# Binding an Usher Protein: A Residue-by-Residue Workshop

## The two chains

The target is an outer membrane usher protein from Gammaproteobacteria, and the sequence used here may be a single domain of it. Ushers help assemble pili and export them across the bacterial outer membrane. The binder is a minibinder of 83 residues.

Target: MLIFETVQGQSAIMNIVRSDGKNIPFAADIYDEQNNIIGNVGQGGQAFVRGIEQEGNIRITWIEEGKPVSCFAHYQQNTTSEKIAQSIILNGLRCQIQ

Starting binder: MLKLKELLFIDENTIFAIFEDDEGIEYFFGLFRNEDDEDEYQLMLNVFGKDGTHLYSNSNIKVSKEYKEEIIKFLKEKIKELQ

Here is the predicted structure of the unmutated complex.
Amino acid sequence: MLIFETVQGQSAIMNIVRSDGKNIPFAADIYDEQNNIIGNVGQGGQAFVRGIEQEGNIRITWIEEGKPVSCFAHYQQNTTSEKIAQSIILNGLRCQIQ
Amino acid sequence: MLKLKELLFIDENTIFAIFEDDEGIEYFFGLFRNEDDEDEYQLMLNVFGKDGTHLYSNSNIKVSKEYKEEIIKFLKEKIKELQ
């Protein structure tokens, strides 16, 4: 039996806020749980990403005042998630500074 | 040759698009209005291989308002050709 593994390319628009009330810098890197880059943060905490699962965690990293900073957010698709074309919209993602 | 897969007009300040080439490489574009300069936009590109591997990104591309309008007209024409 041949098993074909296909990479799910589910795209999403993520609206992300920092838990400490500051803005996530433009171009901050977004990593999935396998440490793959899935996109970067654009303006206003909005990111266009690829390869999300039904549920998962992301790590967002950047340099702030010469020092590396990371935050972590959990996302979950649900039956009420808004869609545009083949992309879903994930609102209210709170990224906890570590 | 790039084929337009998806074009999302989020609002007046943000446009996302996905293109795919003949080898299955996906190009994720984001066009964002600059928060500090209303006449300037920023283009963000992320490129993914056929297996979903992130190949590279470029977020240092600045676009004038005039050029942004030209890009939008081009994209709208391409969507009609692909339908």

Every structure and every binding effect described here is computed; none has been measured.

## The site

The target offers a mostly stranded surface. Ile13, Phe48 and Ile84 form a greasy patch, with Arg50 adding positive charge nearby. Phe26, Asn40, Gly42 and Gln43 make a second, more mixed region, and Ile37 and Ile38 lie toward one edge. The binder covers this surface mainly with its first four strands.

Each mutant is built from the best design so far and compared with it. Its replacements are kept only if binding is predicted to improve.

## Strands one and two, beside Ile13 and Gln46

Is binding to the target diminished in the p.Phe16Met mutant? Phe16, on the binder's second strand, rests against the target's Ile13, Gln46 and Phe48.

Result: No; predicted binding is essentially undiminished, and the best design so far stands. Met16 meets the same three target residues. Methionine is also large and greasy, which probably explains the even exchange.

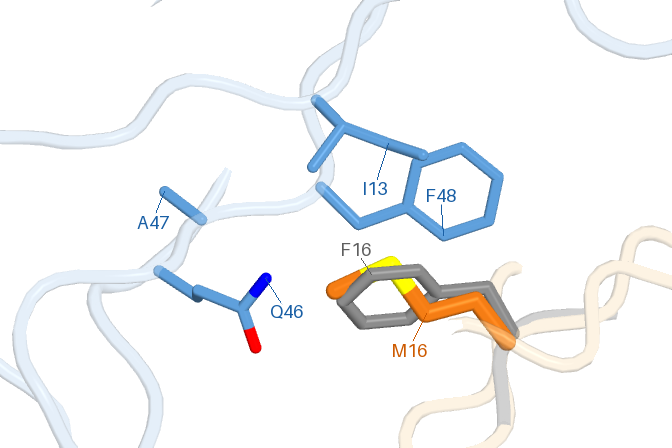
Close-up of p.Phe16Met with the old side chain in gray, the new one in orange and the target's residues, including Ile13, Gln46 and Phe48, in blue. Dashes in these pictures mark polar contacts in a single prediction; the text goes by what most predictions agree on, which may be fewer bonds.

Suppose p.Thr14Asn were introduced into the binder. What would happen to its binding? Thr14 is also on strand two, where it only grazes the target's Gln46.

Result: It would probably weaken, so threonine stays. Asn14 gains a hydrogen bond to Gln46, yet the prediction still falls. Threonine generally suits a strand better than asparagine does, and that may outweigh the new bond.

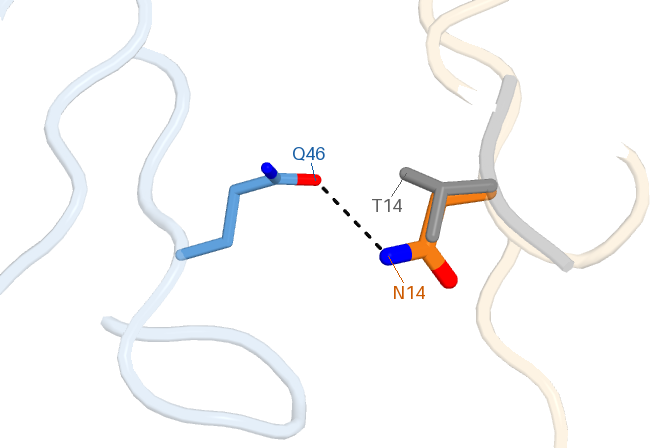
Close-up of p.Thr14Asn beside the target's Gln46.

Is binding to the target enhanced by the p.Glu6Ala mutant? Glu6, on strand one, lies against the target's Ala85 and Gln86. Its side chain also hydrogen-bonds to Ser87 and to the backbone of Gln86 and Ser87.

Result: No, it is predicted to be essentially unaltered, and Glu6 remains. Ala6 loses all of these contacts and touches the target's Glu5 instead, while the binder's Phe28 lets go of Ser11. The contacts alone would suggest a loss; perhaps these polar bonds add little overall.

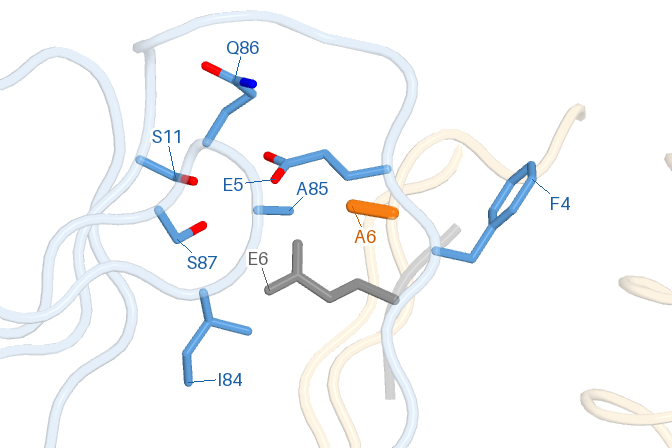
Close-up of p.Glu6Ala, with the target's Glu5, Ala85, Gln86 and Ser87 among the residues drawn.

## Strands three and four, around Asn40 and Gln43

True or false: the p.Asn46Tyr/p.Lys50Tyr mutant would outperform the best design so far in binding the target. Asn46, on strand four, hydrogen-bonds to the target's Asn40. Lys50, in the loop that follows, comes only marginally close to the target's Arg50.

Result: False; it is predicted to underperform by a wide margin, and both replacements are dropped. The model cannot place this mutant reliably, so no new contacts can be read. Tyrosine is much bulkier than asparagine and may not fit at 46, but the pair does not show which change does the harm.

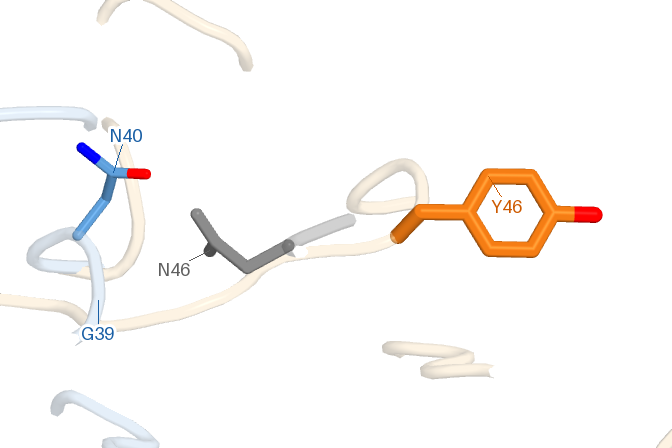
Close-up of p.Asn46Tyr, laid onto the earlier design's pose, near the target's Gly39 and Asn40.

Is binding to the target diminished in the p.Glu35Asn/p.Phe48Gln mutant? Glu35, in a loop, leans on the target's Gln43. Phe48, on strand four, covers the target's Ile38 and Arg50.

Result: Yes, predicted binding is greatly diminished, and the previous design is kept. Again the modelled placement is too uncertain to give contacts. Swapping a greasy aromatic ring for a polar side chain beside Ile38 is a likely contributor, though Glu35 changes at the same time.

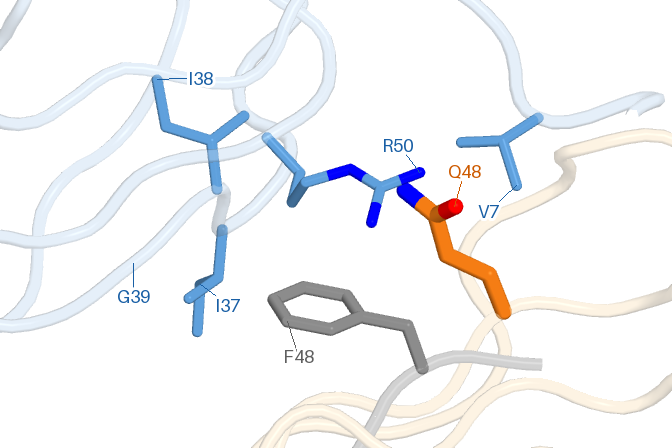
Close-up of p.Phe48Gln, with the target's Ile37, Ile38 and Arg50 among the residues drawn.

Suppose p.Phe32Ser/p.Met44Thr were introduced into the binder. What would happen to its binding? Phe32, on strand three, sits on the target's Gly42 and Gln43. Met44, on strand four, spreads over the target's Phe26, Ala27, Asn40, Val41 and Gly42.

Result: It would probably weaken, so neither replacement is adopted. Ser32 keeps only Gln43 and Thr44 only Phe26, although the binder's Leu8 picks up Ala85. Both new side chains are smaller and more polar, which probably leaves the surface less well covered.

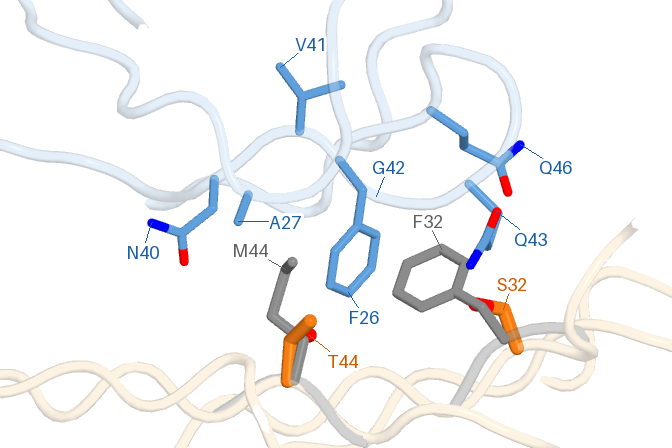
Close-up of p.Phe32Ser/p.Met44Thr, with the target's Phe26, Asn40, Gly42 and Gln43 among the residues drawn.

## From Arg50 across to Phe26

Is binding to the target enhanced by the p.Glu26Asp mutant? Glu26, on strand three, forms a salt bridge with the target's Arg50.

Result: No, it is predicted to be essentially unaltered, and glutamate stays. Asp26 is near Arg50 but no longer forms the salt bridge, and the binder's Ile10 loses Ile13. Aspartate is shorter but still negative, so some of the attraction may survive.

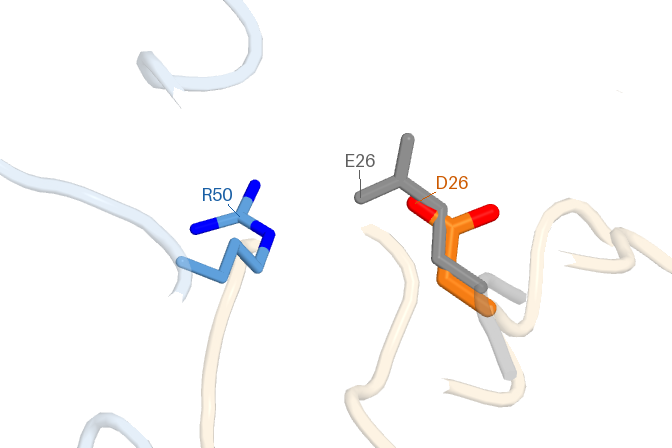
Close-up of p.Glu26Asp beside the target's Arg50.

True or false: the p.Glu6Ala/p.Leu8Met mutant would outperform the best design so far in binding the target. Both residues are on strand one. Glu6 has the hydrogen bonds to Gln86 and Ser87 already described, and Leu8 nestles against the target's Ile13, Phe48 and Ile84.

Result: False; the two are predicted to tie, and the best design is unchanged. Ala6 now only skims Ala85 and Gln86. Met8 gives up Ile13 but holds Phe48 and Ile84 and adds Ala85. One flexible, greasy side chain probably stands in well for another here.

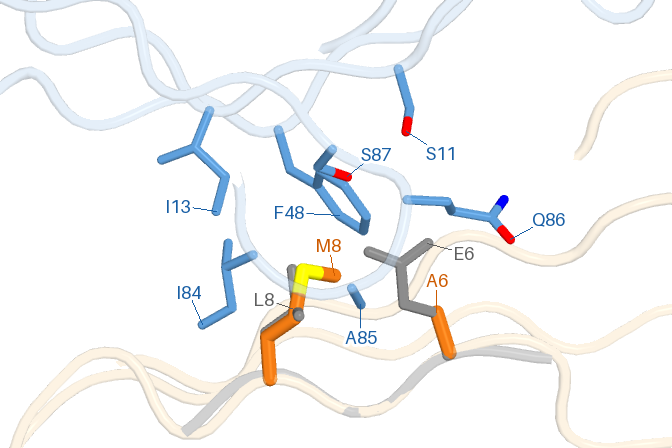
Close-up of p.Glu6Ala/p.Leu8Met, with the target's Ile13, Phe48, Ile84 and Ala85 among the residues drawn.

Is binding to the target diminished in the p.Gln42Arg/p.Met44Pro mutant? On strand four, Gln42 touches the target's Phe26 and hydrogen-bonds to Gln43, while Met44 covers the stretch from Phe26 to Gly42 described earlier.

Result: Yes, predicted binding is diminished, and the mutant is set aside. Arg42 keeps Phe26 but loses the hydrogen bond, and Pro44 keeps only Phe26. Proline fits poorly within strands, so it may be the larger problem, but the two changes are not separated.

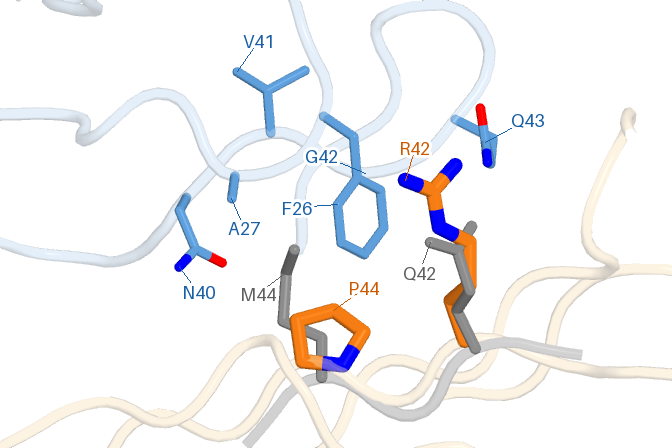
Close-up of p.Gln42Arg/p.Met44Pro, with the target's Phe26, Asn40, Gly42 and Gln43 among the residues drawn.

Suppose p.Phe32Trp were introduced into the binder. What would happen to its binding? Phe32, on strand three, still sits on the target's Gly42 and Gln43.

Result: It would likely improve, and this mutant becomes the best design so far. Trp32 keeps both neighbors, reaches Phe26 as well and forms a hydrogen bond to Gln46. Tryptophan is larger than phenylalanine and can hydrogen-bond through its side chain, which plausibly accounts for the gain.

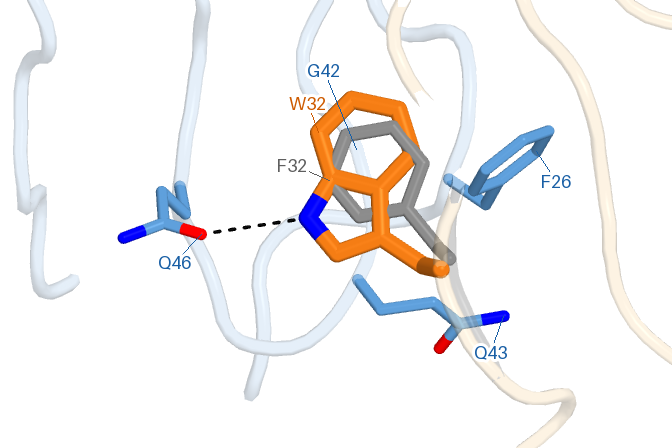
Close-up of p.Phe32Trp beside the target's Phe26, Gly42, Gln43 and Gln46.

## Around Asn40, Ile84 and Ile37

Is binding to the target enhanced by the p.Asn46Ala/p.His54Phe mutant? Asn46 hydrogen-bonds to the target's Asn40, and His54, in a loop, rests on the target's Ile37.

Result: No, it is predicted to be greatly diminished, and the Trp32 design stays in place. Ala46 is close to Asn40 but cannot hydrogen-bond through its side chain, while Phe54 still covers Ile37. Elsewhere the binder's Ser57 bonds to Asn40 and Ser59 meets Phe26, but Glu35 loses a hydrogen bond to the backbone of Gly44. The missing Asn46 bond may matter, though the pair leaves this open.

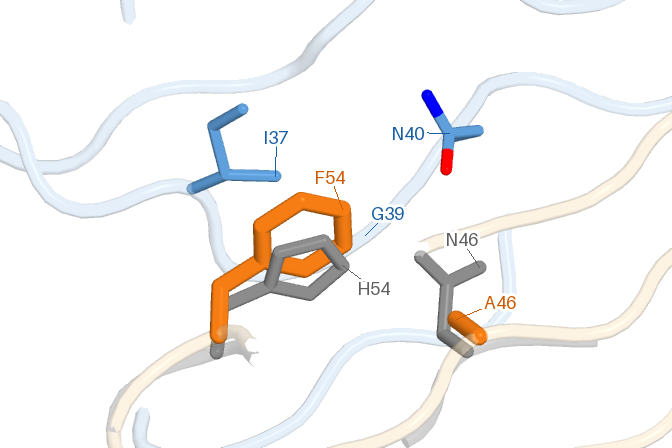
Close-up of p.Asn46Ala/p.His54Phe near the target's Ile37, Gly39 and Asn40.

True or false: the p.Leu8Ile/p.Arg33Val mutant would outperform the best design so far in binding the target. Leu8, on strand one, touches the target's Ile13, Phe48 and Ile84. Arg33, at the end of strand three, is only loosely near Gln43.

Result: True, it is predicted to outperform it, and both replacements are carried forward. Ile8 holds Ile84 and gains Ala85 but gives up Ile13 and Phe48. Val33 is as loosely placed as Arg33 was. The binder's Asn46 gains Gly39, while Glu35 loses its bond to the backbone of Gly44. These contacts do not clearly explain the gain; isoleucine and valine both favor strands, which may help.

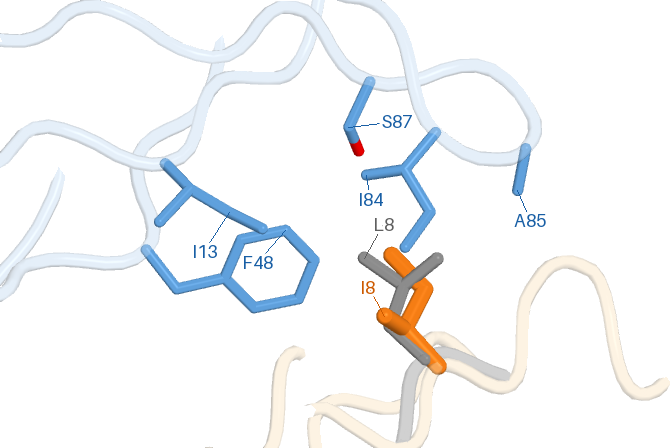
Close-up of p.Leu8Ile, with the target's Ile13, Phe48, Ile84 and Ala85 among the residues drawn.

Is binding to the target diminished in the p.Val33His/p.His54Glu mutant? Val33 lies loosely near the target's Gln43, and His54 rests on Ile37.

Result: Yes, predicted binding is greatly diminished, and Val33 and His54 both stay. The new side chains remain near the same target residues, but the binder's Glu35 loses Gln43 and Asn46 loses Gly39. A negative charge against greasy Ile37 is a plausible cost, although His33 may share the blame.

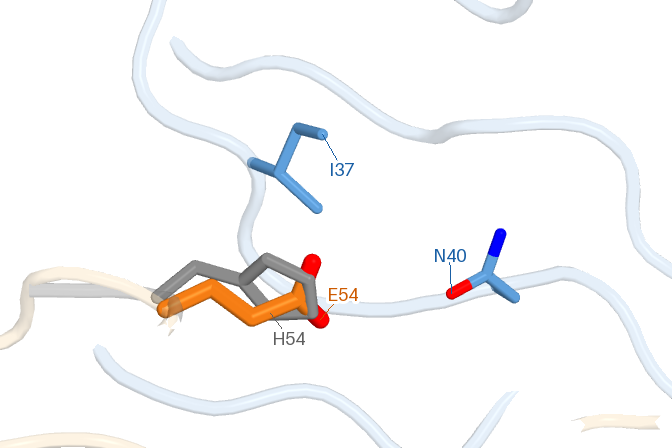
Close-up of p.His54Glu near the target's Ile37 and Asn40.

## Middle strands and outer edges

Suppose p.Ala17Glu were introduced into the binder. What would happen to its binding? Ala17, on strand two, makes only slight contact with the target's Phe48.

Result: It would probably weaken, so alanine is retained. Glu17 makes equally slight contact with Phe48, so the contacts reveal little. A larger, charged side chain near an aromatic ring may simply be less welcome.

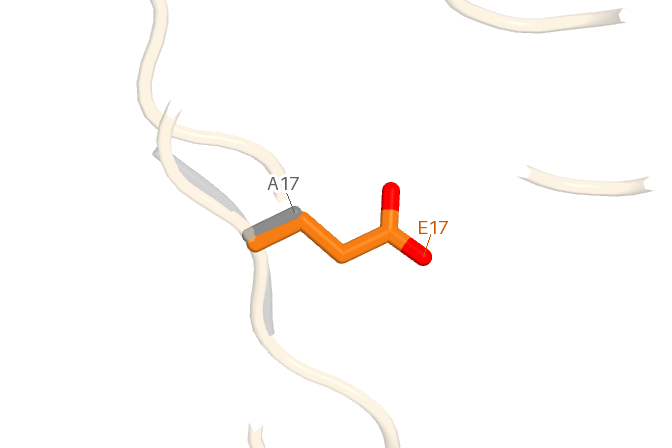
Close-up of p.Ala17Glu, with no target residue close enough to be drawn.

Is binding to the target enhanced by the p.Phe28Leu/p.Glu35Ala mutant? Phe28, on strand three, spans the target's Ser11, Phe48, Val49 and Arg50, and Glu35 leans on Gln43.

Result: No, it is predicted to be greatly diminished, and the earlier pair remains. Leu28 keeps only Phe48, and Ala35 has just a faint contact with Gln43. Leucine is smaller and lacks the aromatic ring, a likely part of the loss, but Ala35 could add to it.

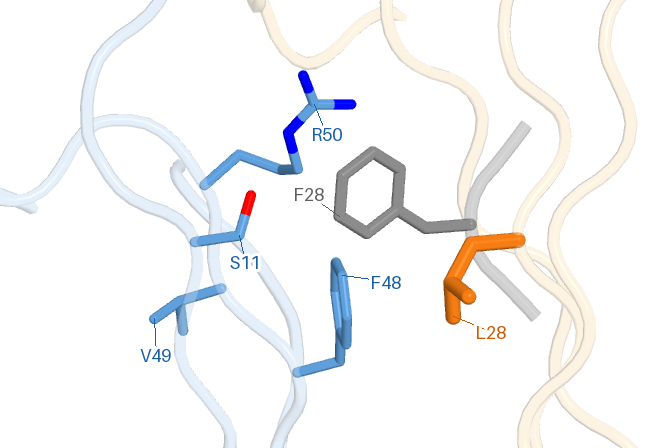
Close-up of p.Phe28Leu beside the target's Ser11, Phe48, Val49 and Arg50.

True or false: the p.Glu6Lys/p.Leu43Ala mutant would outperform the best design so far in binding the target. Glu6 has its contacts with Ala85, Gln86 and Ser87, while Leu43, on strand four, has a marginal contact with Phe26.

Result: False; it is predicted to underperform, and neither replacement is kept. Lys6 touches Ala85 and hydrogen-bonds to Ser11, Ser87 and the backbone of Ala85. Ala43 is still marginal, and the binder's Ile10 gains Ile84. With so many contacts present, the contacts do not explain the drop.

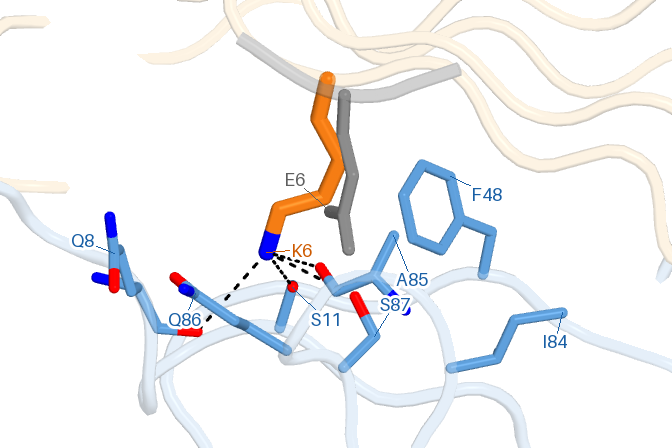
Close-up of p.Glu6Lys, with the target's Ser11, Ala85, Gln86 and Ser87 among the residues drawn.

Is binding to the target diminished in the p.Asp51Glu mutant? Asp51, in a loop, is just within reach of the target's Val7.

Result: No, it is predicted to be undiminished, but with no gain the aspartate stays. Glu51 has no lasting contact with the target, while the binder's Ile10 gains Ile13. The charge is the same and little contact was at stake, which fits the tie.

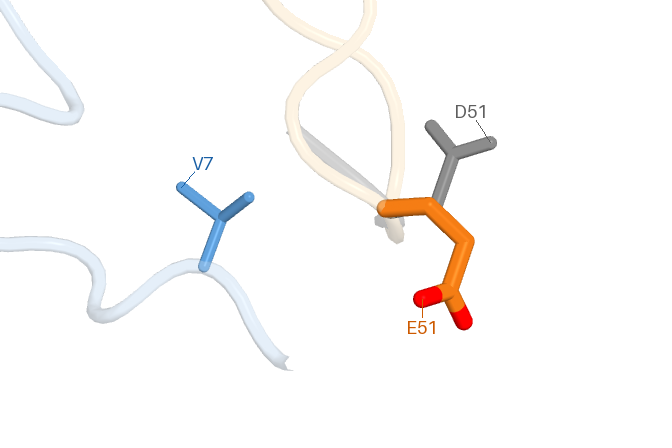
Close-up of p.Asp51Glu near the target's Val7.

Suppose p.Phe48Glu/p.His54Leu were introduced into the binder. What would happen to its binding? Phe48 covers the target's Ile38 and Arg50, and His54 rests on Ile37.

Result: It would probably weaken greatly, so the best design is again unchanged. The model gives no dependable placement to read contacts from. Glutamate could attract Arg50 but is a poor match for Ile38, which may be part of the cost; Leu54 cannot be ruled out.

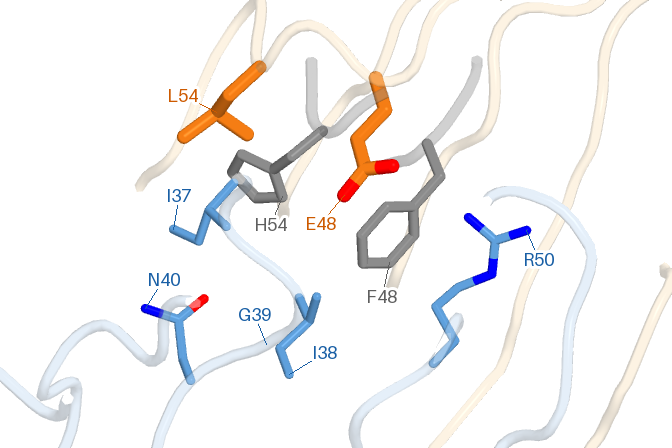
Close-up of p.Phe48Glu/p.His54Leu, with the target's Ile37, Ile38 and Arg50 among the residues drawn.

## The overall best and what this target wants

The overall best design carries p.Leu8Ile/p.Phe32Trp/p.Arg33Val, and its predicted binding is far better than that of the starting binder.

Final binder: MLKLKELIFIDENTIFAIFEDDEGIEYFFGLWVNEDDEDEYQLMLNVFGKDGTHLYSNSNIKVSKEYKEEIIKFLKEKIKELQ

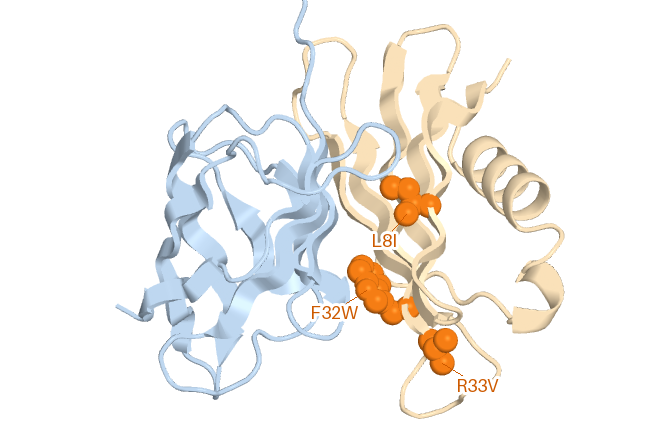
The whole final complex, with the target in pale blue, the binder in pale orange and the side chains that differ from the start as orange spheres.

The predictions favor broad, greasy cover on the middle strands. Position 32 gives the clearest lesson: a large aromatic side chain that can also hydrogen-bond, tryptophan, suits the area around Phe26, Gly42, Gln43 and Gln46. Phe28 and Phe48 appear to want aromatic bulk near Arg50, and Met44 a long, greasy side chain, but every replacement there came with another. Position 16 accepts phenylalanine or methionine. Position 8 takes several greasy side chains, with isoleucine favored only alongside Val33.

Polar residues seem to matter at particular points. Asn46, facing Asn40, is best kept, as is His54 over Ile37, though both were tested only in pairs. An acid at position 26 suits Arg50, and glutamate and aspartate are predicted to serve equally well. Glu6 can become alanine at little predicted cost, despite its many bonds, so a hydrogen bond is no guarantee of a gain; Asn14 teaches the same.

The predictions advise against a charge at position 17. They also caution, less firmly, against proline in strand four, polar or charged replacements for Phe48, and trimming Phe28 or Glu35.